# Mutating an antibody Fv against UPF0235 protein AFULGI_00023410

The target is UPF0235 protein AFULGI_00023410 from Archaeoglobus.

Target sequence: MAKVEDAVREAKDGALISVHVSPGSKEVSFSYDEWRRAVEVRIRSPAKEGKANRELLGIFRQIFGEVELVSGEKSRSKVLKVKGSKEEAVEKLRGLIEGR

Starting antibody Fv, with each chain numbered sequentially: VH: EVQLVQSGAEVKKPGESLKISCKGSGYRSRLYLIGWVRQMPGKGLEWMGDILIINSITYYSEKFKVQVTISADKSISTAYLQWSSLKASDTAMYYCARVESFATMPYAYWGQGTLVTVSS VL: DIVMTQTPLSLSVTPGQPASISCRSSQSVEDSYGVSVLHWYLQKPGQSPQLLIYEASDRFEGVPDRFSGSGSGTDFTLKISRVEAEDVGVYYCMQYLGLTYTFGQGTKVEIK

Here is the predicted structure of the unmutated complex.
């Protein structure tokens, strides 16, 4: 819906997604953080440099095919670039957030 | 405890259709990846493709993308492998497998296999 | 696709002796963090494959320490320090990079 759209920006060759990562979770899940205007992604990997990023990128690669970490290498707040339009990215993210 | 249970052995004739299944253990998170692996009699393992259960996004091996259809029913944590028209060369053991970690994608959990025999 | 080539394809080993299996990829299987996305499996006779080694060198839970993996880039090795009767089967390397998996041809290990 409109909230998820605020986390996604159109880019020249894809879409940019604002993500906030919560490591050390029991299961992988997606939700929307209205205050940060970011997709919150809970992942199982611990908050150890590299491990959380590899899991996050692996998940997004399965969803979007290609993914690039644009910013936030050492931060829980990240920007990911994916292939496709903003509209396509929002549709996929909405399905994950609403499907849980 | 994590288990993948596949449908039973099949004996088919050329030209027939077939859909085999792989059900994950328990009714839990649907964010996981199931792959399909073929093993022809006396031969090695061949990756066929995979599916992310929650949204049915699939990736196929180039060799298999026109030969089979991979699908899922997320409500019952089940992945499927389907042929519209079987050939004798489809005779093989078919395994499903589940990824342990999205970071490096190892297949840590395997189904028991489904033997498909296609002969006239 | 990345081609994975195993050598030897067959190996006969006296019990208690070491075994070494090579896996070569047609291109690097390292991810952007320098991790080799290369895994080893054993398929015992009549059984489903089982994971032995992930990320080139890390043993999966429950795998005996006589199994070790090494290598990086394009060249990888699985070693069994002392082969036991229960180690008989076909060993496969597998890579995952770029959304597709590729298995090596397999190495059959037998006791002579």
């Amino acid at each position: 819906m409109a909230k998820v759209e605020d986390a996604v920006r159109e880019a020249k060759d894809g879409a940019l997604i604002s993500v906030h990562v919560s490591p050390g979770s029991k299961e992988v899940s997606f939700s929307y953080d209205e205050w940060r205007r970011a997709v919150e992604v809970r992942i199982r990997s611990p908050a150890k440099e590299g491990k959380a990023n590899r899991e996050l990128l692996g998940i997004f690669r399965q969803i979007f095919g290609e993914v690039e970490l644009v910013s936030g290498e050492k931060s829980r707040s990240k920007v990911l670039k994916v292939k496709g339009s903003k509209e396509e990215a929002v549709e996929k993210l909405r399905g994950l957030i609403e499907g849980r | 405890e994590v288990q993948l249970v596949q449908s039973g052995a099949e004996v088919k004739k050329p030209g027939e259709s077939l859909k085999i299944s792989c059900k994950g253990s328990g009714y839990r998170s649907r964010l996981y990846l199931i792959g399909w692996v073929r093993q022809m009699p006396g031969k090695g393992l061949e990756w066929m493709g995979d599916i992310l259960i929650i949204n049915s996004i699939t990736y196929y091996s180039e060799k298999f993308k026109v030969q089979v259809t991979i699908s899922a029913d997320k409500s019952i944590s089940t992945a499927y492998l389907q042929w519209s028209s079987l050939k004798a060369s489809d005779t093989a053991m078919y395994y499903c497998a589940r990824v342990e970690s999205f970071a490096t994608m190892p297949y840590a959990y395997w189904g028991q296999g489904t033997l498909v025999t296609v002969s006239s | 696709d990345i081609v994975m080539t195993q050598t030897p394809l067959s190996l006969s080993v006296t019990p208690g002796q070491p075994a070494s299996i090579s896996c070569r990829s047609s291109q690097s299987v390292e991810d952007s963090y320098g991790v080799s996305v290369l895994h080893w499996y054993l398929q015992k006779p009549g059984q489903s494959p089982q994971l032995l080694i992930y990320e080139a060198s890390d043993r999966f839970e429950g795998v005996p320490d006589r199994f070790s993996g090494s290598g990086s880039g394009t060249d990888f090795t699985l070693k069994i320090s002392r082969v036991e009767a229960e180690d008989v089967g076909v060993y496969y390397c597998m890579q995952y990079l770029g959304l597709t998996y590729t298995f090596g041809q397999g190495t059959k290990v037998e006791i002579k």

All structures and binding outcomes described here come from computation, and none has been measured in an experiment.

## The light chain loops CDR-L1 and CDR-L3

The first candidate, L:Y33Q, is predicted to bind more weakly than the starting design (H: and L: mark the antibody's heavy and light chains, and target residues have no prefix). In CDR-L1, L:Tyr33 lies against the target's Gly50, Asn53 and Arg54 and hydrogen bonds to Asn53 and Glu73. Glutamine keeps only the contact with Arg54, and the salt bridge from L:Glu55 to that arginine disappears too. A flexible amide seems a poor substitute for the broad ring, and the starting sequence remains the working design.

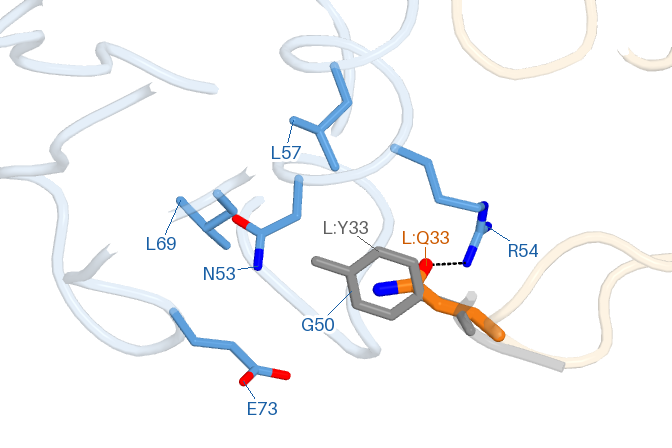
L:Y33Q, with the old side chain in gray, the new one in orange, and target residues including Asn53, Arg54 and Glu73 in blue. Only one of the repeated predictions is pictured each time, with dashes for its possible hydrogen bonds; a bond that most other predictions lack is treated as absent in the text.

L:Y33F, which removes just the hydroxyl, also scores below the working design. Phenylalanine still rests on Asn53 and Arg54 and trades Gly50 for Leu57, but it cannot hydrogen bond to Asn53 or Glu73. Taken with the glutamine result, this suggests that the site rewards a ring and a polar tip together, so tyrosine stays.

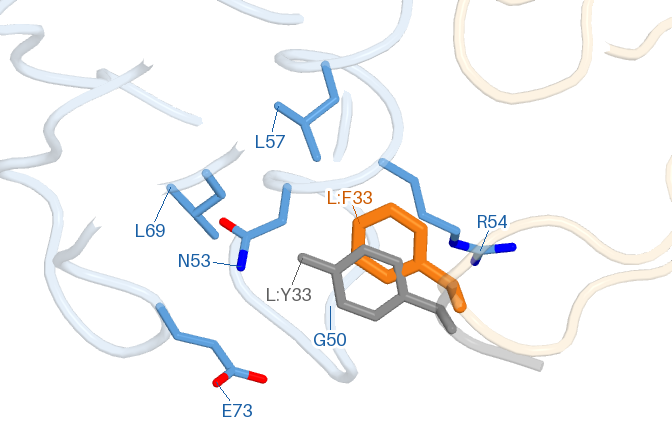
L:Y33F beside target residues including Asn53, Arg54, Leu57 and Glu73.

With L:G98N in CDR-L3, the antibody is predicted to bind far worse. L:Gly98 has no lasting contact with the target, and the mutant cannot be placed reliably, so contacts offer no explanation. Glycine can adopt backbone angles that are costly for most residues, and the loop may depend on that freedom or on the absence of a side chain.

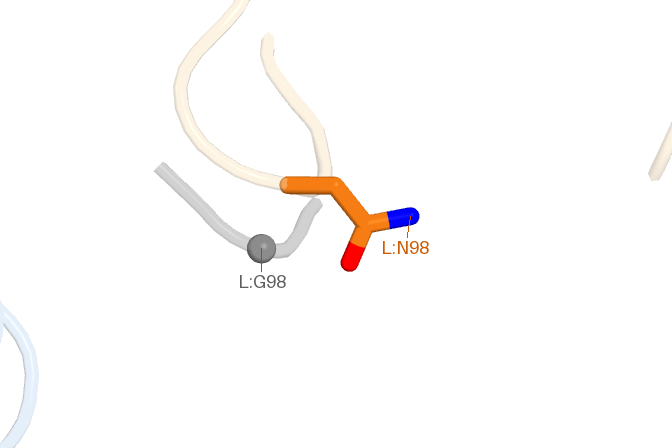
L:G98N, with no target residue near enough to be drawn.

## Around target Arg54 and the Glu27 to Phe30 stretch

The CDR-H3 mutation H:A103R is far inferior by the score. In the working design, the small H:Ala103 nestles against Arg54 and Glu55 on a target helix. The arginine variant yields no trustworthy binding arrangement. A long side chain may not fit so close to the helix, and its positive charge could add repulsion from Arg54.

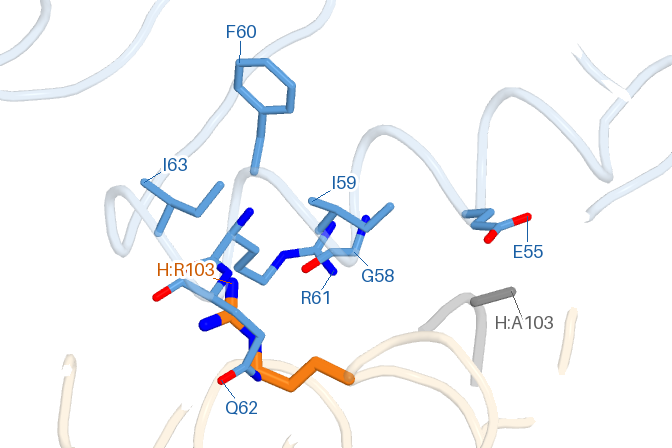
H:A103R laid onto the earlier design's pose, with target residues including Glu55, Gly58, Ile59 and Gln62.

H:L31N, in CDR-H1, is predicted to bind much more weakly. H:Leu31 sits against the target's Val28 and Phe30, a hydrophobic patch where a loop runs into a strand. With asparagine, the modelled complex becomes uncertain. The two side chains are broadly alike in shape, so the likely problem is a polar amide facing a surface that poorly repays its loss of water.

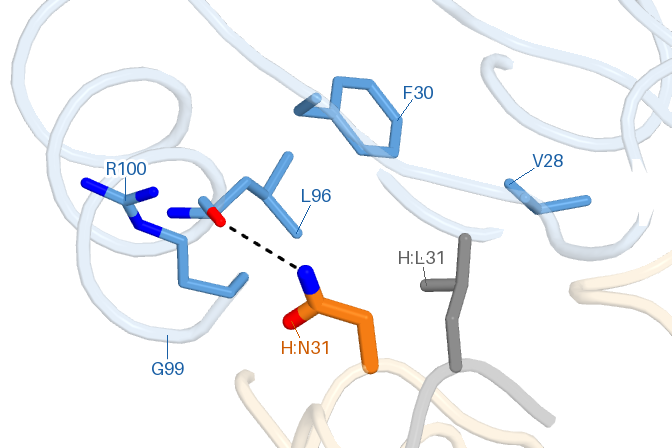
H:L31N with target Val28, Phe30, Leu96, Gly99 and Arg100.

Back in CDR-H3, H:A103L scores far below the working design. Where alanine fits against Arg54 and Glu55, leucine leaves the antibody without a dependable placement. Since leucine is uncharged, repulsion cannot account for both this result and the arginine one. Excess bulk is the simpler inference, and alanine is retained.

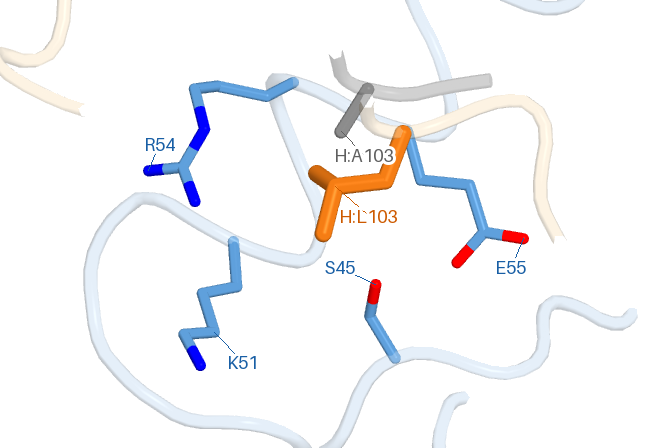
H:A103L with target Ser45, Lys51, Arg54 and Glu55.

The candidate carrying L:E55Q in CDR-L2 is predicted to bind far worse. L:Glu55 forms a salt bridge with the target's Arg54, and glutamine preserves its shape while removing its charge. It is tempting to blame the missing ion pair, but the mutant's structure is too uncertain to show what happens at the interface.

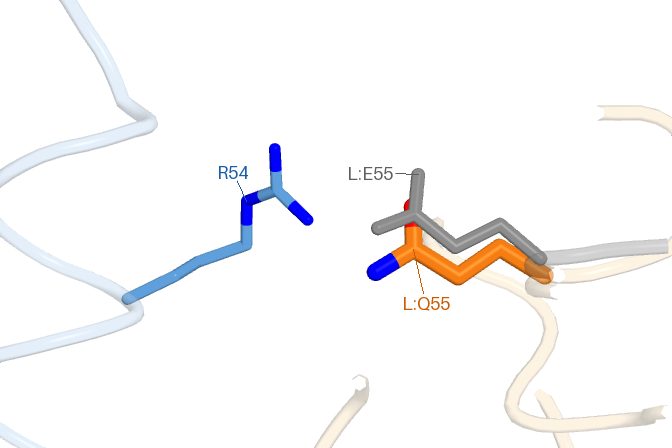
L:E55Q laid onto the earlier design's pose, next to target Arg54.

By the score, H:S29F in CDR-H1 is greatly inferior. H:Ser29 touches Glu27 in a target loop, whereas the phenylalanine variant has no well-defined position on the target. A large nonpolar ring may be hard to accommodate beside an acidic residue where a small polar side chain fits. The working design is still the starting sequence.

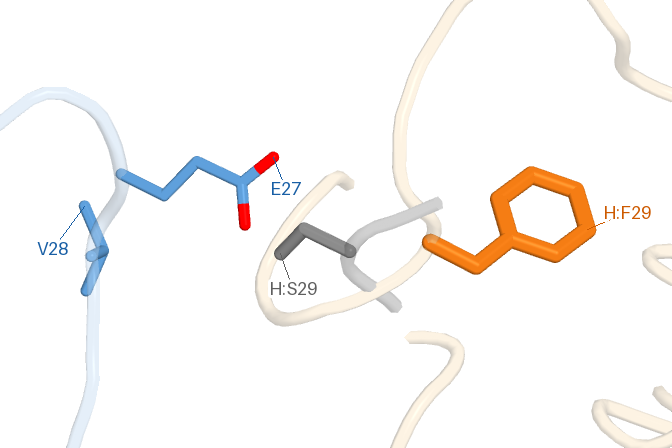
H:S29F beside target Glu27 and Val28.

## CDR-H2 and CDR-H1 near target Gln62 and Leu96

H:L52I, a shift of one methyl branch in CDR-H2, is predicted to bind more weakly. Leucine only grazes the target's Ile63, while isoleucine settles against Gln62. Elsewhere, L:Tyr33 loses its hydrogen bond to Glu73. The new branching may nudge the whole antibody, buying a local contact at the expense of a distant one, and the mutation is dropped.

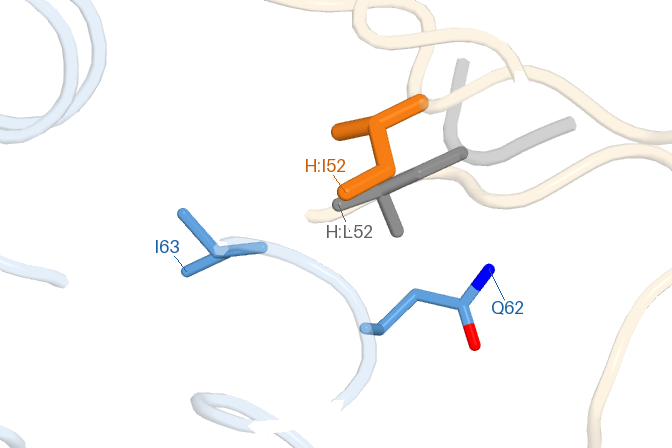
H:L52I with target Gln62 and Ile63.

Further along CDR-H2, H:N55L is predicted to bind more tightly. Asparagine makes only a glancing contact with Leu96, but leucine lies along the target helix against Lys92, Gly95 and Leu96. Glycine leaves room on the helix face, and the neighbouring leucine and the hydrocarbon stem of lysine plausibly make that space welcoming to a nonpolar group.

Other contacts shift as well. L:Asp31 comes against Arg54, while H:Ala103 parts from Arg54, H:Met105 from Gln62 and L:Tyr33 from Gly50. This candidate becomes the working design.

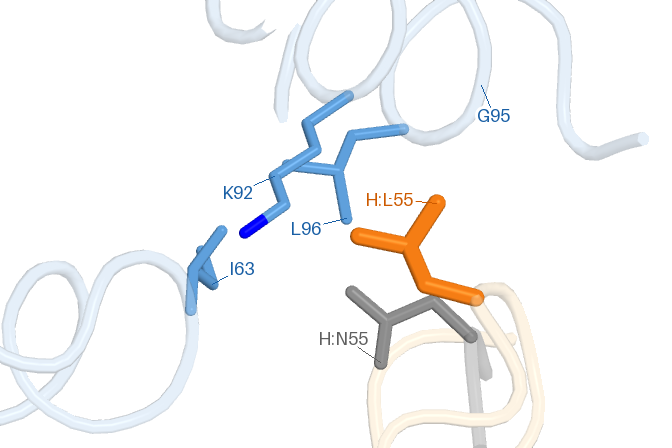
H:N55L with target Ile63, Lys92, Gly95 and Leu96.

Added to that background, H:L31I in CDR-H1 scores above the working design. Leucine touches the target's Val28 and Phe30, whereas isoleucine meets Ser29, Phe30 and Leu96, spanning the strand and the helix. Unlike the asparagine tried earlier, it keeps the position hydrophobic, and its shape appears to match the surface more closely. The working design now carries H:L31I/H:N55L.

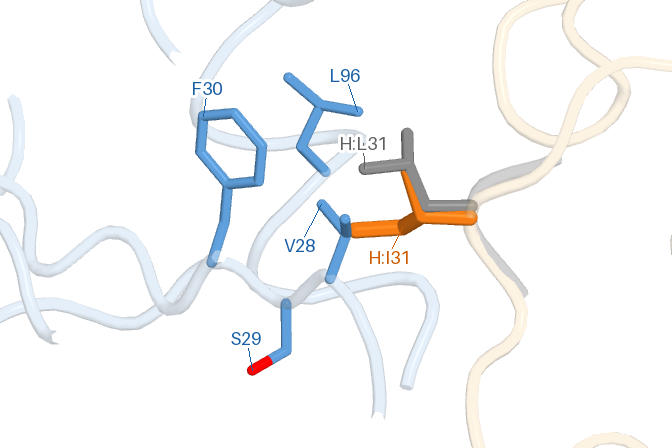
H:L31I with target Val28, Ser29, Phe30 and Leu96.

H:L33H, in the same loop, is predicted to bind about as well as the working design. Histidine keeps leucine's contact with Gln62 and adds a hydrogen bond to it. H:Ala103 regains Arg54, but L:Asp31 loses a salt bridge to that arginine and L:Leu99 leaves Gln62. The gains and losses may cancel, and leucine is kept.

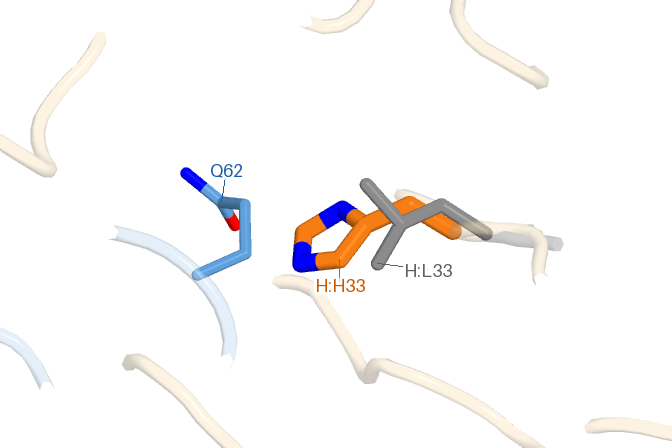
H:L33H next to target Gln62.

Phenylalanine at that position, H:L33F, is inferior by the score. It leans on Gln62 as leucine does, and H:Arg30 picks up a contact with the target's Arg100, so the contacts do not explain the decline. Perhaps the larger ring crowds the site without offering histidine's compensating hydrogen bond.

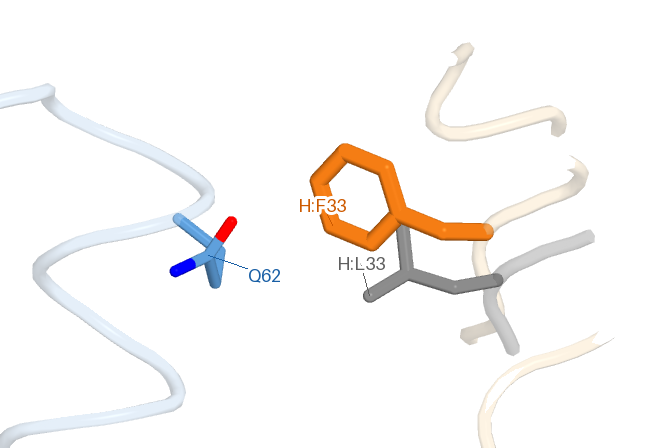
H:L33F next to target Gln62.

In CDR-H2, H:L55D is predicted to bind far more weakly. Leucine's snug fit against Lys92, Gly95 and Leu96 gives way to faint contacts with Ile63 and Leu96, and aspartate forms no salt bridge with Lys92. Asparagine and aspartate both fare worse than leucine here, which supports reading this patch as hydrophobic despite the lysine. H:Leu55 stays.

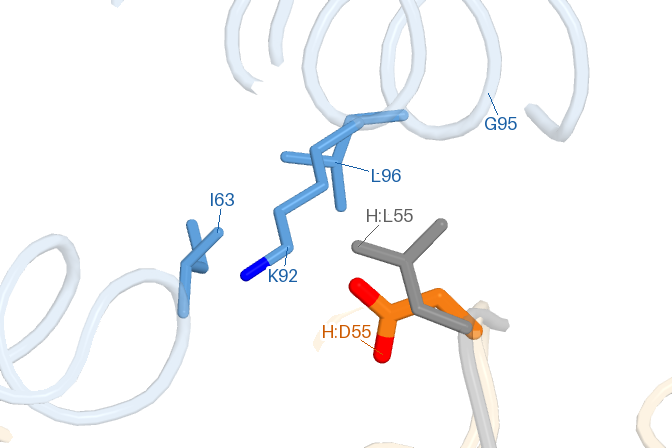
H:L55D with target Ile63, Lys92, Gly95 and Leu96.

## CDR-H3 and the light chain side of the interface

The CDR-H3 candidate H:T104P scores below the working design. Threonine just brushes Arg54, and proline is similarly marginal against Arg54 and Gly58, while H:Ile31 loses touch with the target's Ser29. Proline restricts the backbone and removes an amide hydrogen, so the cost may come from an altered loop shape.

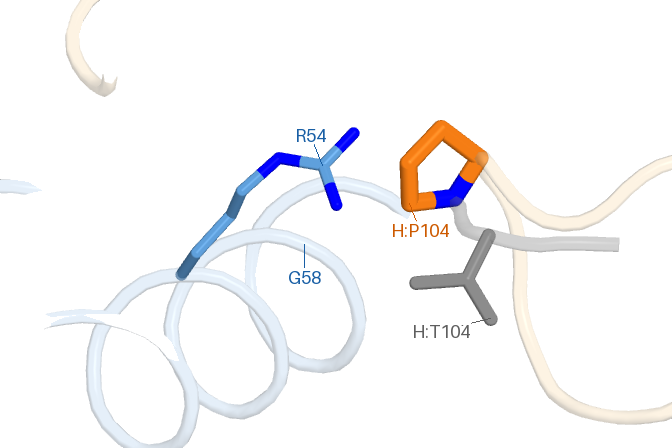
H:T104P, with the old binder laid onto the new pose near target Arg54 and Gly58.

With L:E55W in CDR-L2, the antibody is predicted to bind worse. Tryptophan replaces the salt bridge to Arg54 with packing against Lys51 and Arg54. In addition, H:Ala103 reaches Gln62, and L:Leu99 exchanges Gln62 for Gly65. An aromatic ring can lie favorably against basic side chains, but here that does not appear to make up for the glutamate.

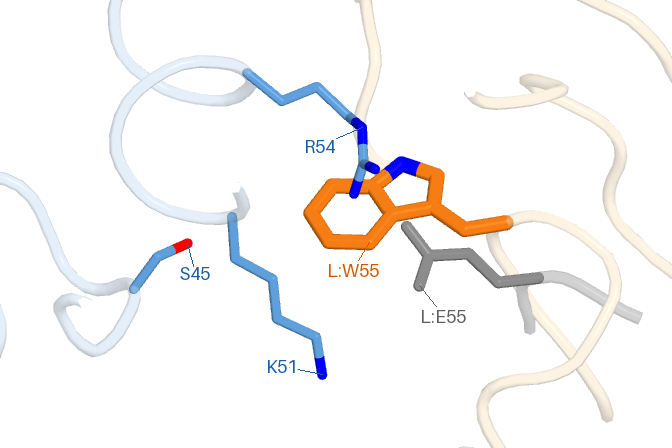
L:E55W with target Ser45, Lys51 and Arg54.

Reversing the charge with L:E55R scores about level with the working design. The salt bridge is gone and a positive charge now sits close to Arg54, so the contacts do not account for this tolerance. The ion pair therefore cannot be the whole reason that glutamine and tryptophan fall short, though glutamine is judged on an earlier background. Glutamate is retained.

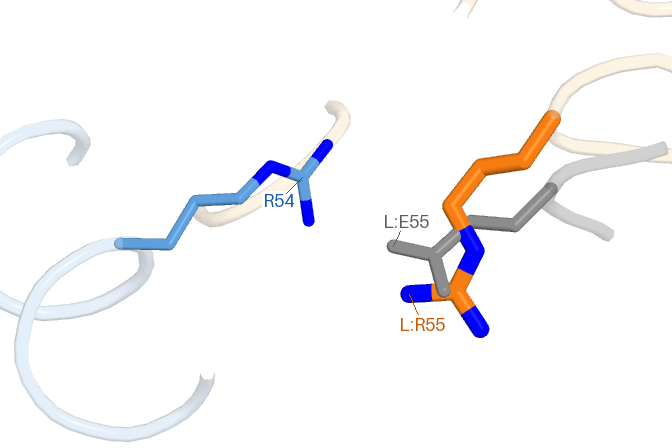
L:E55R next to target Arg54.

L:E30V, in CDR-L1, is predicted to bind better. Neither glutamate nor valine makes a persistent contact with the target, so the effect is presumably indirect, perhaps through loop shape or overall charge. H:Tyr59 gains a hydrogen bond to the backbone of Gly65, H:Ala103 returns to Arg54, and L:Tyr33 recovers its hydrogen bond to Asn53, while L:Asp31 gives up its salt bridge with Arg54. The mutation joins the working design.

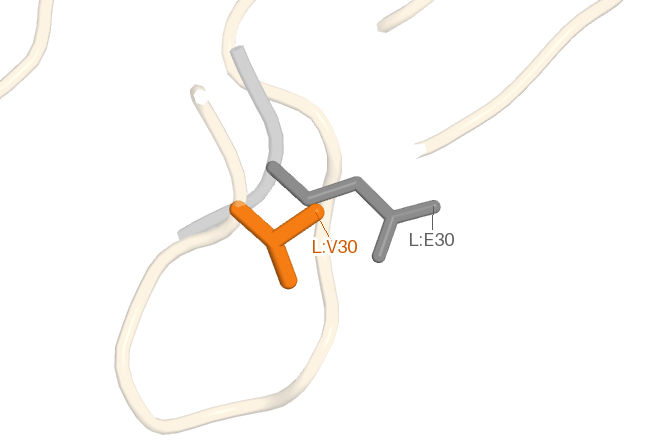
L:E30V, with no target residue near enough to be drawn.

## The whole interface

The best design overall carries H:L31I/H:N55L/L:E30V and is predicted, in a confidently modelled complex, to bind far more tightly than the starting antibody.

Final sequence: VH: EVQLVQSGAEVKKPGESLKISCKGSGYRSRIYLIGWVRQMPGKGLEWMGDILIILSITYYSEKFKVQVTISADKSISTAYLQWSSLKASDTAMYYCARVESFATMPYAYWGQGTLVTVSS VL: DIVMTQTPLSLSVTPGQPASISCRSSQSVVDSYGVSVLHWYLQKPGQSPQLLIYEASDRFEGVPDRFSGSGSGTDFTLKISRVEAEDVGVYYCMQYLGLTYTFGQGTKVEIK

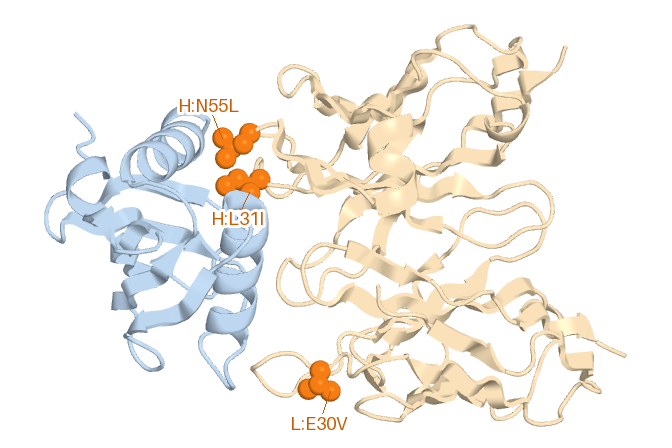
The final complex, with the target in pale blue, the antibody in pale orange, and side chains that differ from the start as orange spheres.

The predictions favor branched hydrophobic side chains facing the target's Phe30 and the helix around Leu96. H:Ile31 spans Val28, Ser29, Phe30 and Leu96, and H:Leu55 covers Lys92, Gly95 and Leu96. The unchanged H:Ile54 adjoins them on Leu96 and Gly99.

Around Gln62, the modelled interface rests on H:Phe102, H:Met105, H:Tyr59 and L:Leu99, with hydrogen bonds from H:Tyr59 and L:Tyr96 and with H:Ile57 on Ile63, although no candidate tests these positions. Beside them, H:Leu33 can give way to histidine with no clear change, while phenylalanine is disfavored.

Near Arg54, the predictions favor L:Tyr33, with its ring and its hydrogen bonds to Asn53 and Glu73, and a side chain as small as that of H:Ala103. L:Glu55 pairs with Arg54, yet arginine there scores similarly, while glutamine and tryptophan score lower. Just outside the contact surface, L:Val30 is preferred to glutamate.

The changes to avoid, by these predictions, are bulk in place of H:Ala103 or H:Ser29, short polar or acidic side chains in place of H:Ile31 or H:Leu55, and loss of the L:Tyr33 hydroxyl. They also favor keeping L:Gly98, H:Leu52 and H:Thr104, which have little or no contact with the target but may shape the loops that bind it.